Substitutions in a minibinder against an actinomycete DUF4180 protein

The starting design is a 68-residue minibinder built on two helices, and the modelling finds no reliable way to seat it on its target, a DUF4180 domain-containing protein from Actinomycetes. Every structure and binding outcome here is computed rather than measured.

Target sequence: MTETLPETRRMGGLQVMLCPSEGSPLREAAEVLGDAFHHGADWVAVPAERLDPDFFRLRTGVAGEFLQKFANYRIRLAVVGDVTRQVSASDAFRDLVRECDRGTQCWFVPGLEALAERLPRA

Starting design: PRSEREVSEEILEEVRRFRRAFDRMKRFFEERIRRGEPVDVKDLVDFIAGMLDRFLKSLRHIEKEAEQ

Here is the predicted structure of the unmutated complex.
Amino acid sequence: MTETLPETRRMGGLQVMLCPSEGSPLREAAEVLGDAFHHGADWVAVPAERLDPDFFRLRTGVAGEFLQKFANYRIRLAVVGDVTRQVSASDAFRDLVRECDRGTQCWFVPGLEALAERLPRA
Amino acid sequence: PRSEREVSEEILEEVRRFRRAFDRMKRFFEERIRRGEPVDVKDLVDFIAGMLDRFLKSLRHIEKEAEQ
Repeated sequence: MTETLPETRRMGGLQVMLCPSEGSPLREAAEVLGDAFHHGADWVAVPAERLDPDFFRLRTGVAGEFLQKFANYRIRLAVVGDVTRQVSASDAFRDLVRECDRGTQCWFVPGLEALAERLPRA
Repeated sequence: PRSEREVSEEILEEVRRFRRAFDRMKRFFEERIRRGEPVDVKDLVDFIAGMLDRFLKSLRHIEKEAEQ
């Protein structure tokens, strides 16, 4: 079976690891952080569809633990794709997205181009 | 198809990448210990296991391509 390796790309002088859209739902940050260290990533871009649905249900604690691990290991997270449905379905998730957007630790962006435009130039 | 020299160079680059990744993790945890911050042993084990798994998969991929 052919293994799909994560792609890395430089954006604004930073190393971004791109998680593939295919794969098991991601529930724990450890599933990707080892790879991020392996590639020397400053940011990990995770397609929204790769995240376990419980990520978007804040009462589960999945998102909180996920974001806390990324912050602890000083790797930034970009959730890439359309989360309009999740934002519309939950005031708590909408508030999380708004709070993340004001900082630099985790961003929700519609696509990789938006991420690249938002990252600082080197 | 790639030459044996090119395959050997790819393997060596993967070894160097693994070493650099391990050195980054080591420095990160050493600095955390120096600052008196907690170290989660489960995270350390999980990260090393993940890095090793990725390393081995990369080598297996290079090896399979060389057999064609």

Each variant is made from the working design, meaning the best binder so far, and compared with it. Substitutions are always in the binder and carry forward only where stated.

The first variant has phenylalanine in place of Arg32, a helix 1 residue with no assignable contacts. It probably binds about as strongly as the start. The binder still lacks a dependable position, so there are no contacts to interpret.

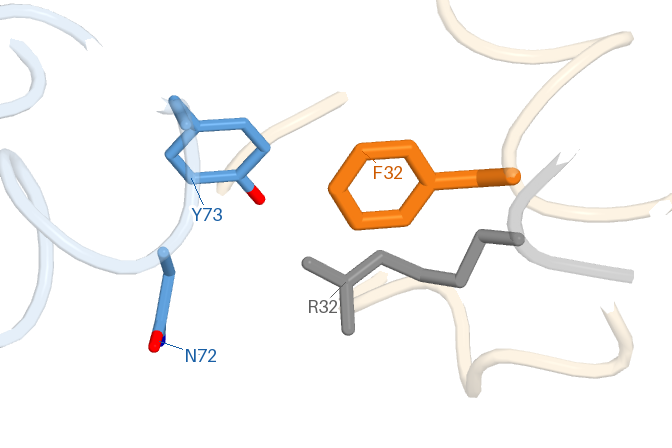
Phenylalanine in place of Arg32, with the old side chain gray, the new one orange, and target Asn72 and Tyr73 blue. In every panel, a dashed line is a polar contact in that particular model; only those that persist from model to model count as bonds in the text.

Leucine in place of Met25 changes another helix 1 residue with no known partner. Predicted binding goes up, and the substitution is kept. The binder now takes a defined position, with Leu25 against target Phe37. Leucine is branched and less flexible than methionine, and may offer that ring a firmer nonpolar surface.

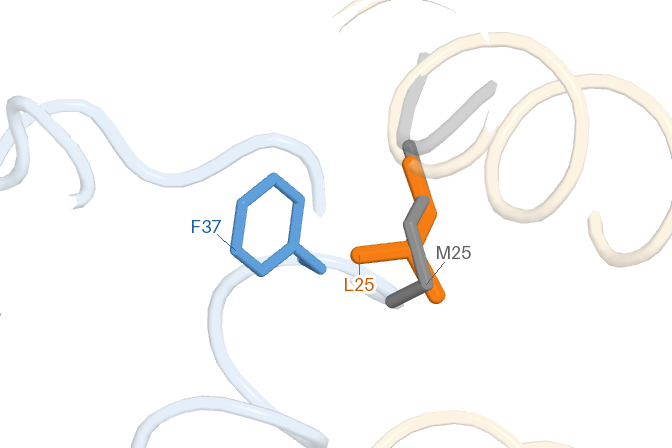
Leucine in place of Met25, beside target Phe37.

On helix 2, histidine goes in place of Arg54, which lies against target Leu5, Pro6 and His38 and forms a salt bridge with target Asp35. The binder may well bind just as before, by prediction. His54 touches the same residues and hydrogen-bonds to target His38 and His39, which perhaps offsets the lost salt bridge.

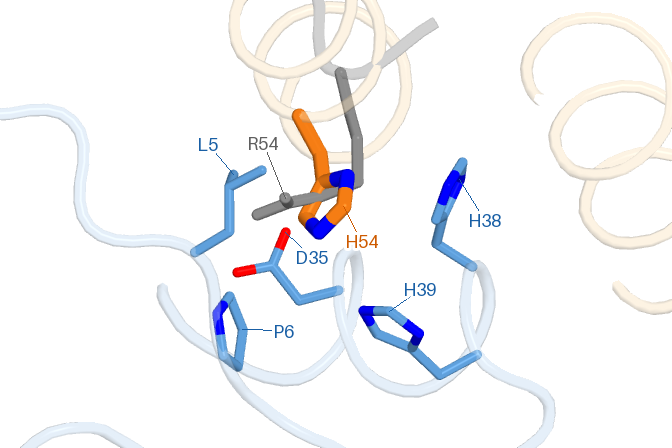
Histidine in place of Arg54, with target Leu5, Pro6, Asp35, His38 and His39.

Tyrosine in place of Phe47 adds a hydroxyl to a helix 2 ring nestled among target Ala30, Leu33, Gly34, Phe37 and Tyr73. The variant is predicted to underperform the working design. It can no longer be placed reliably, possibly because this largely nonpolar patch cannot repay the cost of stripping water from a hydroxyl.

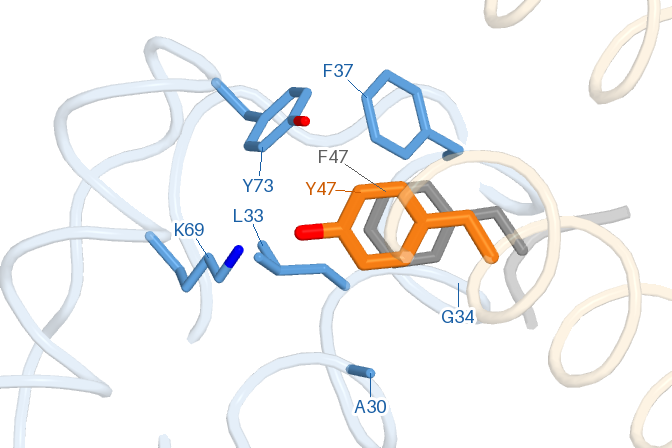
Tyrosine in place of Phe47, with target Ala30, Leu33, Gly34, Phe37 and Tyr73.

Arginine in place of Lys57 alters a helix 2 residue that is salt-bridged to target Glu3. The computed result is parity with the working design. Arg57 still touches that glutamate without the bridge, suggesting that the pairing adds little.

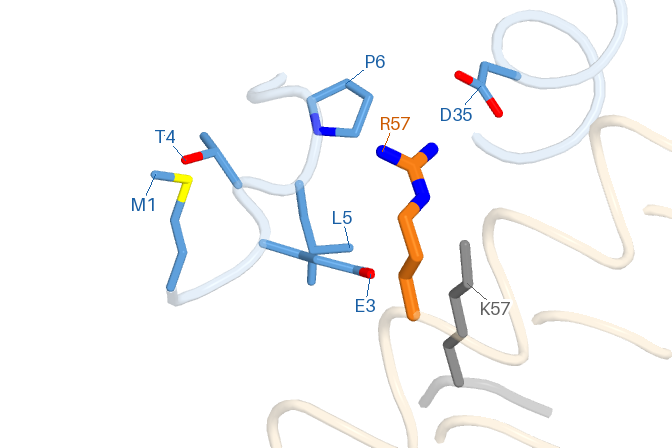
Arginine in place of Lys57, near target Glu3, Leu5 and Asp35.

Tyrosine goes in place of Phe28, which reaches from helix 1 to target Tyr73. The target is expected to find this variant a looser partner. The binder loses its defined position, and a plausible reading is that the site tolerates a longer, more polar ring poorly.

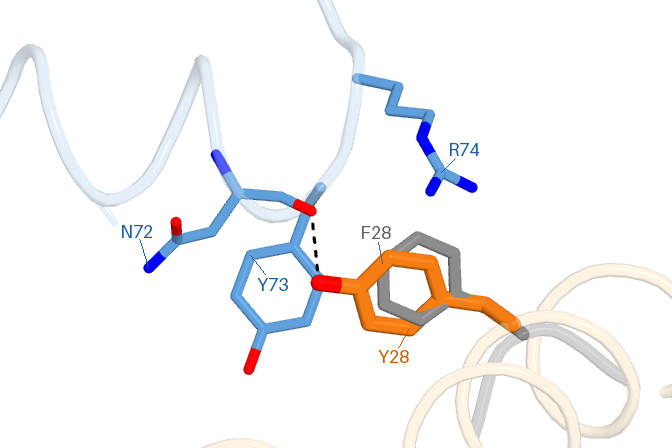
Tyrosine in place of Phe28, with target Asn72, Tyr73 and Arg74.

Leucine in place of Phe47 puts a smaller side chain where the ring meets target Ala30, Leu33, Gly34, Phe37 and Tyr73. Modelling suggests it probably binds as strongly. Leu47 retains target Leu33, Phe37 and Tyr73, and binder Met51 also reaches target Phe37. Taken with the tyrosine result, this suggests that nonpolar character matters more here than aromaticity.

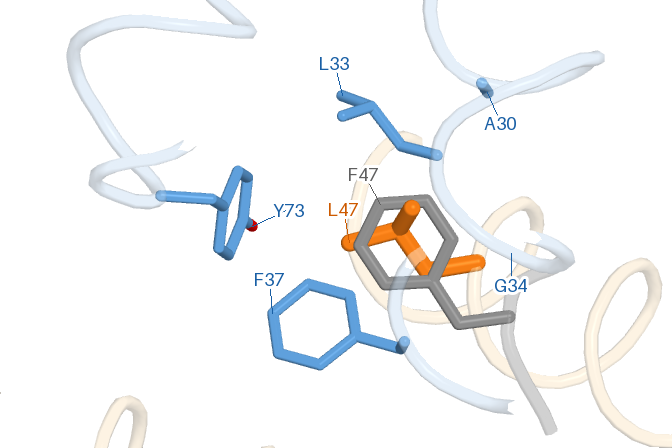
Leucine in place of Phe47, with target Ala30, Leu33, Gly34, Phe37 and Tyr73.

Asparagine in place of Ala21 enlarges a helix 1 residue resting on target His38. Predicted binding is flat. Asn21 keeps that contact and hydrogen-bonds to the histidine's backbone, but the bond may only replace one the amide would make with water.

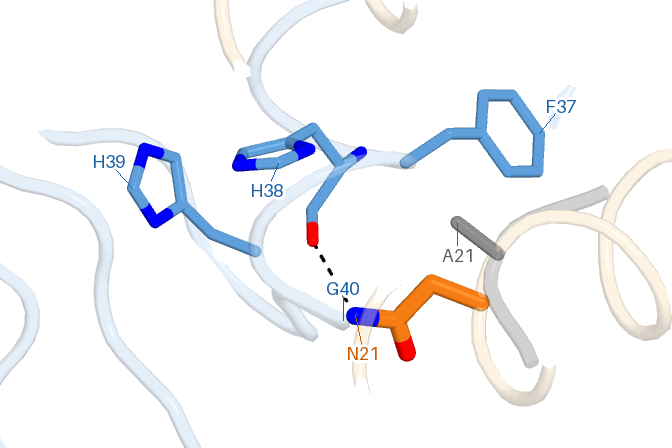
Asparagine in place of Ala21, with target Phe37, His38, His39 and Gly40.

Histidine goes in place of Lys64, late in helix 2 and without a persistent target contact. The binder is expected to hold the target much as before. His64 finds no lasting partner either, as fits a position outside the interface.

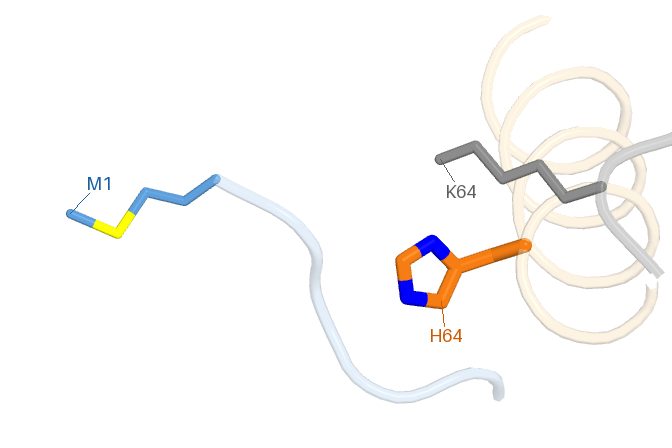
Histidine in place of Lys64, with target Met1.

Isoleucine in place of Phe28 exchanges the ring against target Tyr73 for a compact, branched side chain. This variant outperforms the working design in the prediction and replaces it. Ile28 touches both Phe37 and Tyr73 of the target. Binder Arg24 gains a hydrogen bond to the backbone of target Ala41, while binder Arg32 and Met51 meet target Asn72 and Phe37, respectively. Less bulk may let helix 1 settle closer, which would also fit tyrosine's poorer showing.

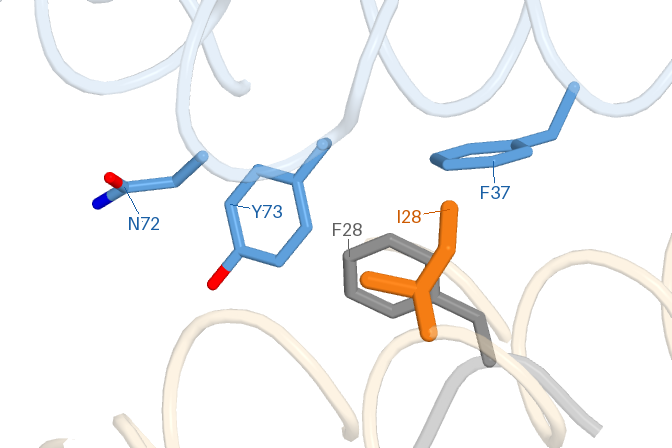
Isoleucine in place of Phe28, with target Phe37, Asn72 and Tyr73.

Lysine in place of Leu25 brings a charge to the residue lying on target Phe37. The computed result is a large loss relative to the working design. No trustworthy arrangement of the complex remains. Burying an amine is probably costly here, and since methionine also trails leucine, shape seems to count alongside hydrophobicity.

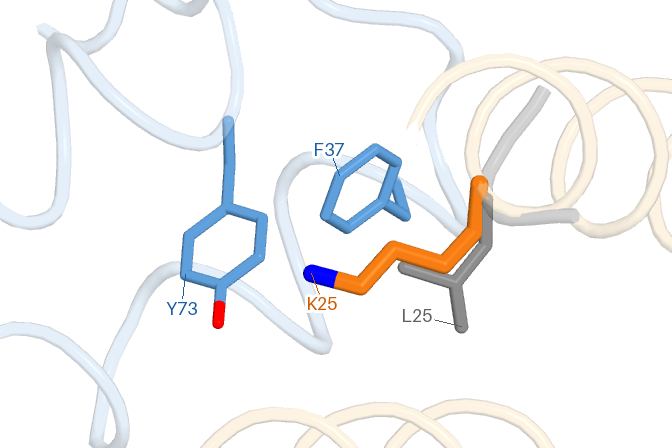
Lysine in place of Leu25, overlaid on the earlier design's pose, with target Phe37 and Tyr73.

Aspartate in place of Phe29 comes with lysine in place of Arg32, at helix 1 positions touching target Tyr73 and Asn72, respectively. The target is predicted to find this a far looser partner. Asp29 hydrogen-bonds to target Tyr73 and Lys32 to the backbone of target Asn72, but binder Asp43 loses its hold on that tyrosine. Trading a nonpolar ring for a carboxylate is the likelier cause, though neither substitution is tested alone.

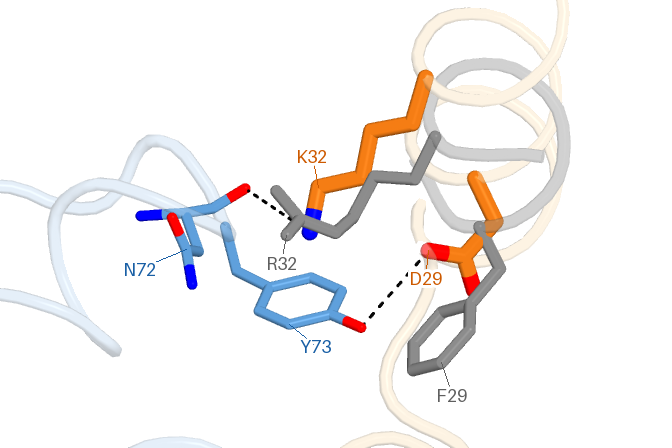
Aspartate in place of Phe29 and lysine in place of Arg32, with target Asn72 and Tyr73.

Lysine in place of Arg17, on helix 1, is paired with alanine in place of Arg54. Both arginines touch target His38, and Arg54 is salt-bridged to target Asp35. By prediction the variant probably binds more strongly, and both substitutions are kept. Lys17 hydrogen-bonds to target His39, Ala54 sits against target Asp35 and His38, and binder Glu14 and Phe55 also engage target His38. Smaller side chains may ease crowding around this histidine, but the credit cannot be divided between them.

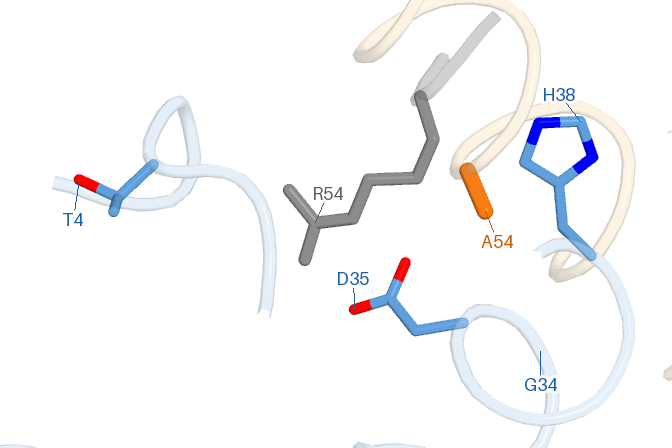
Alanine in place of Arg54, with target Thr4, Gly34, Asp35 and His38.

Arginine in place of Lys57 returns, now that the lysine touches target Glu3 and Leu5 and pairs with target Asp35. Computed binding stays level. Arg57 keeps the salt bridge and gives up the other contacts, so either positive residue appears to serve.

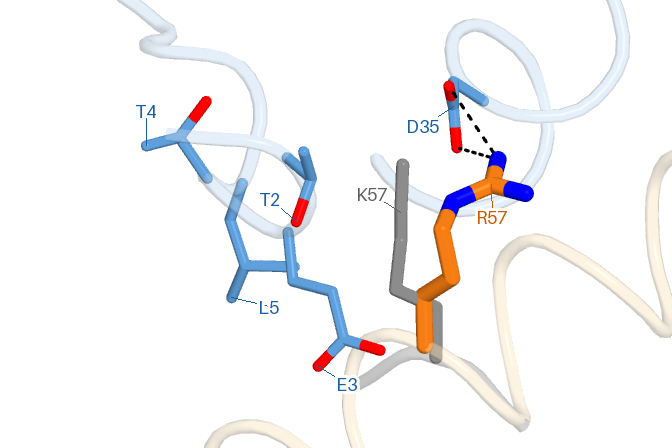
Arginine in place of Lys57, with target Thr2, Glu3, Thr4, Leu5 and Asp35.

Glycine in place of Ala21 removes a methyl group that now rests on target Phe37. The binder may well bind far more avidly, according to the model, and this becomes the working design. Gly21 only grazes the ring. Binder Asp46 and Phe47 gain contact with target Ala30, and binder Asp43 lies against target Tyr73, while other contacts lapse, including that of binder Phe47 with target Phe37. Glycine usually destabilizes a helix, but having no side chain may allow a seating that neither alanine nor asparagine permits. The contacts alone do not explain so large a gain.

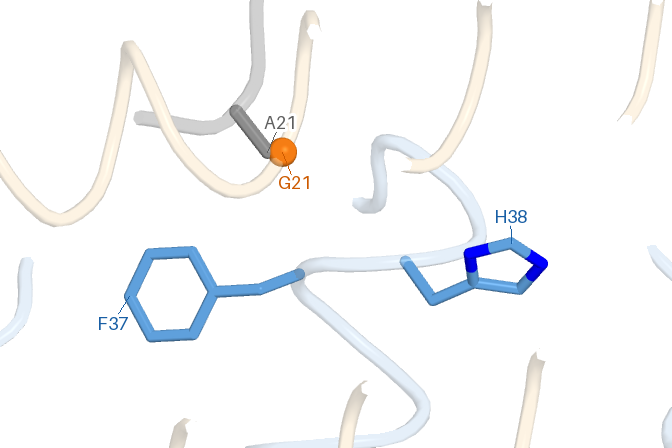
Glycine in place of Ala21, with target Phe37 and His38.

Glutamate in place of Arg24 reverses a charge on helix 1. The arginine lies along target Phe37 and Ile75 and hydrogen-bonds to the backbone of target Ala41 and Arg74. The variant is predicted to underperform the working design by a wide margin. Glu24 keeps only the contact with target Phe37. It is shorter and cannot donate hydrogen bonds to backbone carbonyls, which likely accounts for the loss.

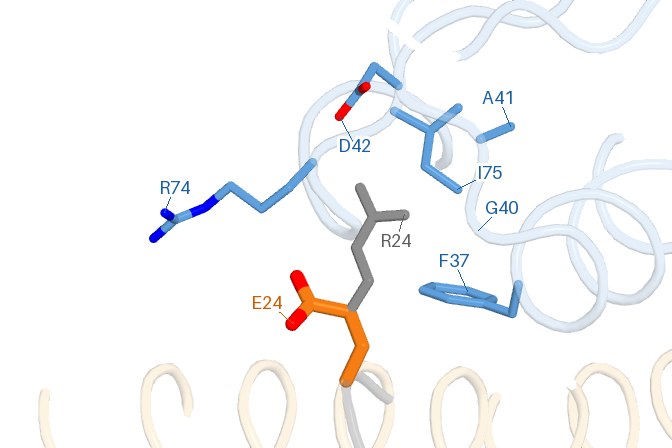
Glutamate in place of Arg24, with target Phe37, Ala41, Asp42, Arg74 and Ile75.

Tyrosine in place of Glu14 accompanies serine in place of Asp43. On helix 1, Glu14 hydrogen-bonds to target His38; on helix 2, Asp43 makes a salt bridge with target Lys69 and a hydrogen bond with target Tyr73. The modelled result is a large loss. Tyr14 merely brushes target Leu5, His38 and His39, and binder Lys17 loses target His39. Ser43 keeps the hydrogen bond but not the bridge. Disruption at either end of the interface, or both, could be responsible.

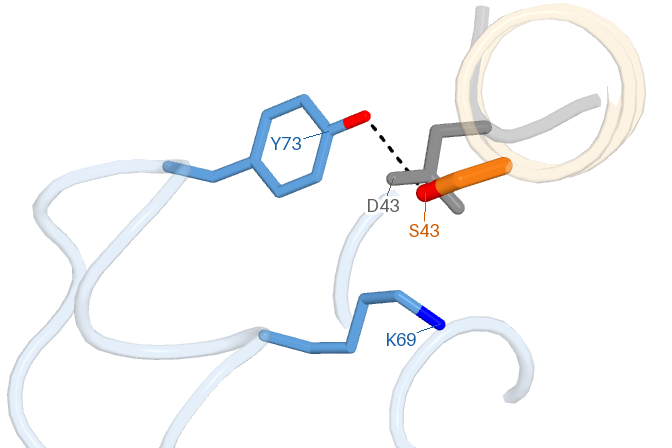
Serine in place of Asp43, with target Lys69 and Tyr73.

Glutamate in place of Asp43 lengthens the acid that engages target Lys69 and Tyr73. The target is expected to find an essentially unchanged partner. Glu43 stays hydrogen-bonded to the tyrosine and rests against it, but the salt bridge is gone. That bridge therefore seems dispensable, and its absence alone is unlikely to explain the preceding result.

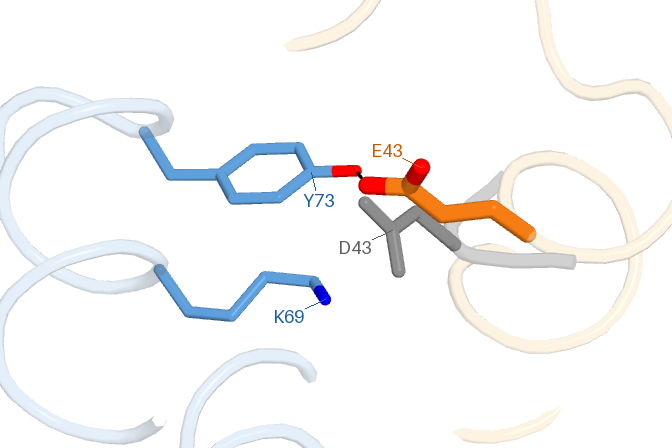
Glutamate in place of Asp43, with target Lys69 and Tyr73.

Serine goes in place of Met51, which extends from helix 2 over target Gly34 and Phe37. Modelling indicates that the variant probably binds less strongly. Ser51 touches only the glycine, and presumably is too short and polar to cover the ring.

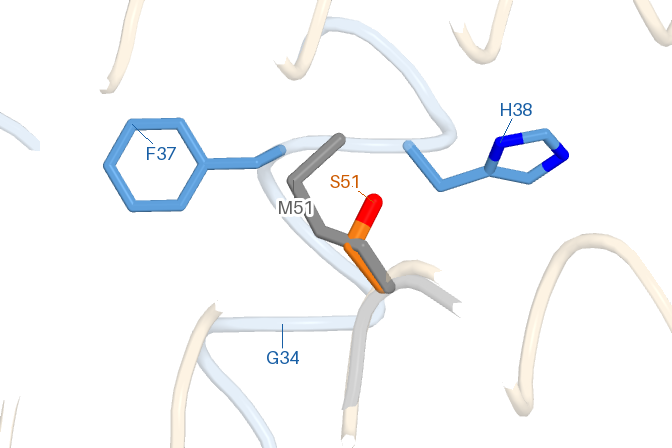
Serine in place of Met51, with target Gly34, Phe37 and His38.

The best design overall carries Lys17, Gly21, Leu25, Ile28 and Ala54. It has a confidently modelled interface and is predicted to bind far better than the start.

Final design: PRSEREVSEEILEEVRKFRRGFDRLKRIFEERIRRGEPVDVKDLVDFIAGMLDAFLKSLRHIEKEAEQ

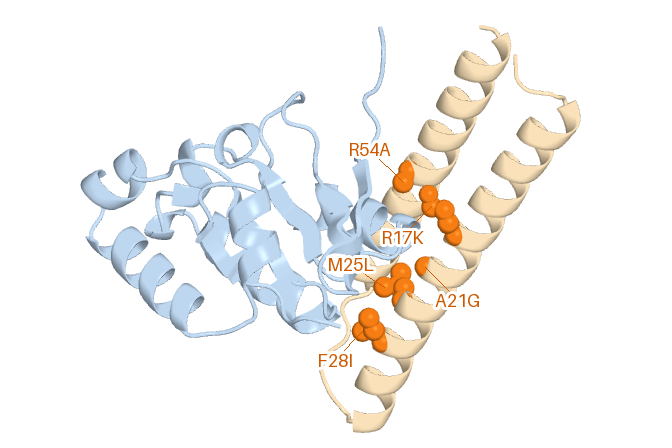
The whole final complex, with the target pale blue, the binder pale orange, and side chains that differ from the start as orange spheres.

The predictions favor a binder that covers the surface around target Phe37 and Tyr73 with well-fitted nonpolar side chains: leucine at binder position 25, isoleucine at 28, phenylalanine or leucine at 47, methionine at 51 and, less certainly, phenylalanine at 29. They strongly favor glycine at 21, and arginine at 24, where it reaches the target backbone. Near target His38 and His39, binder Lys17 and Ala54 are favored as a pair. Binder Glu14 is probably worth retaining, and either acid suits position 43.

They disfavor tyrosine at binder positions 28 and 47, lysine at 25, serine at 51 and a negative charge at 24. Exchanges at 57 and 64 make little predicted difference, and a new hydrogen bond does not by itself signal a gain. This target appears to reward a close nonpolar fit, bordered by polar side chains that can reach their partners.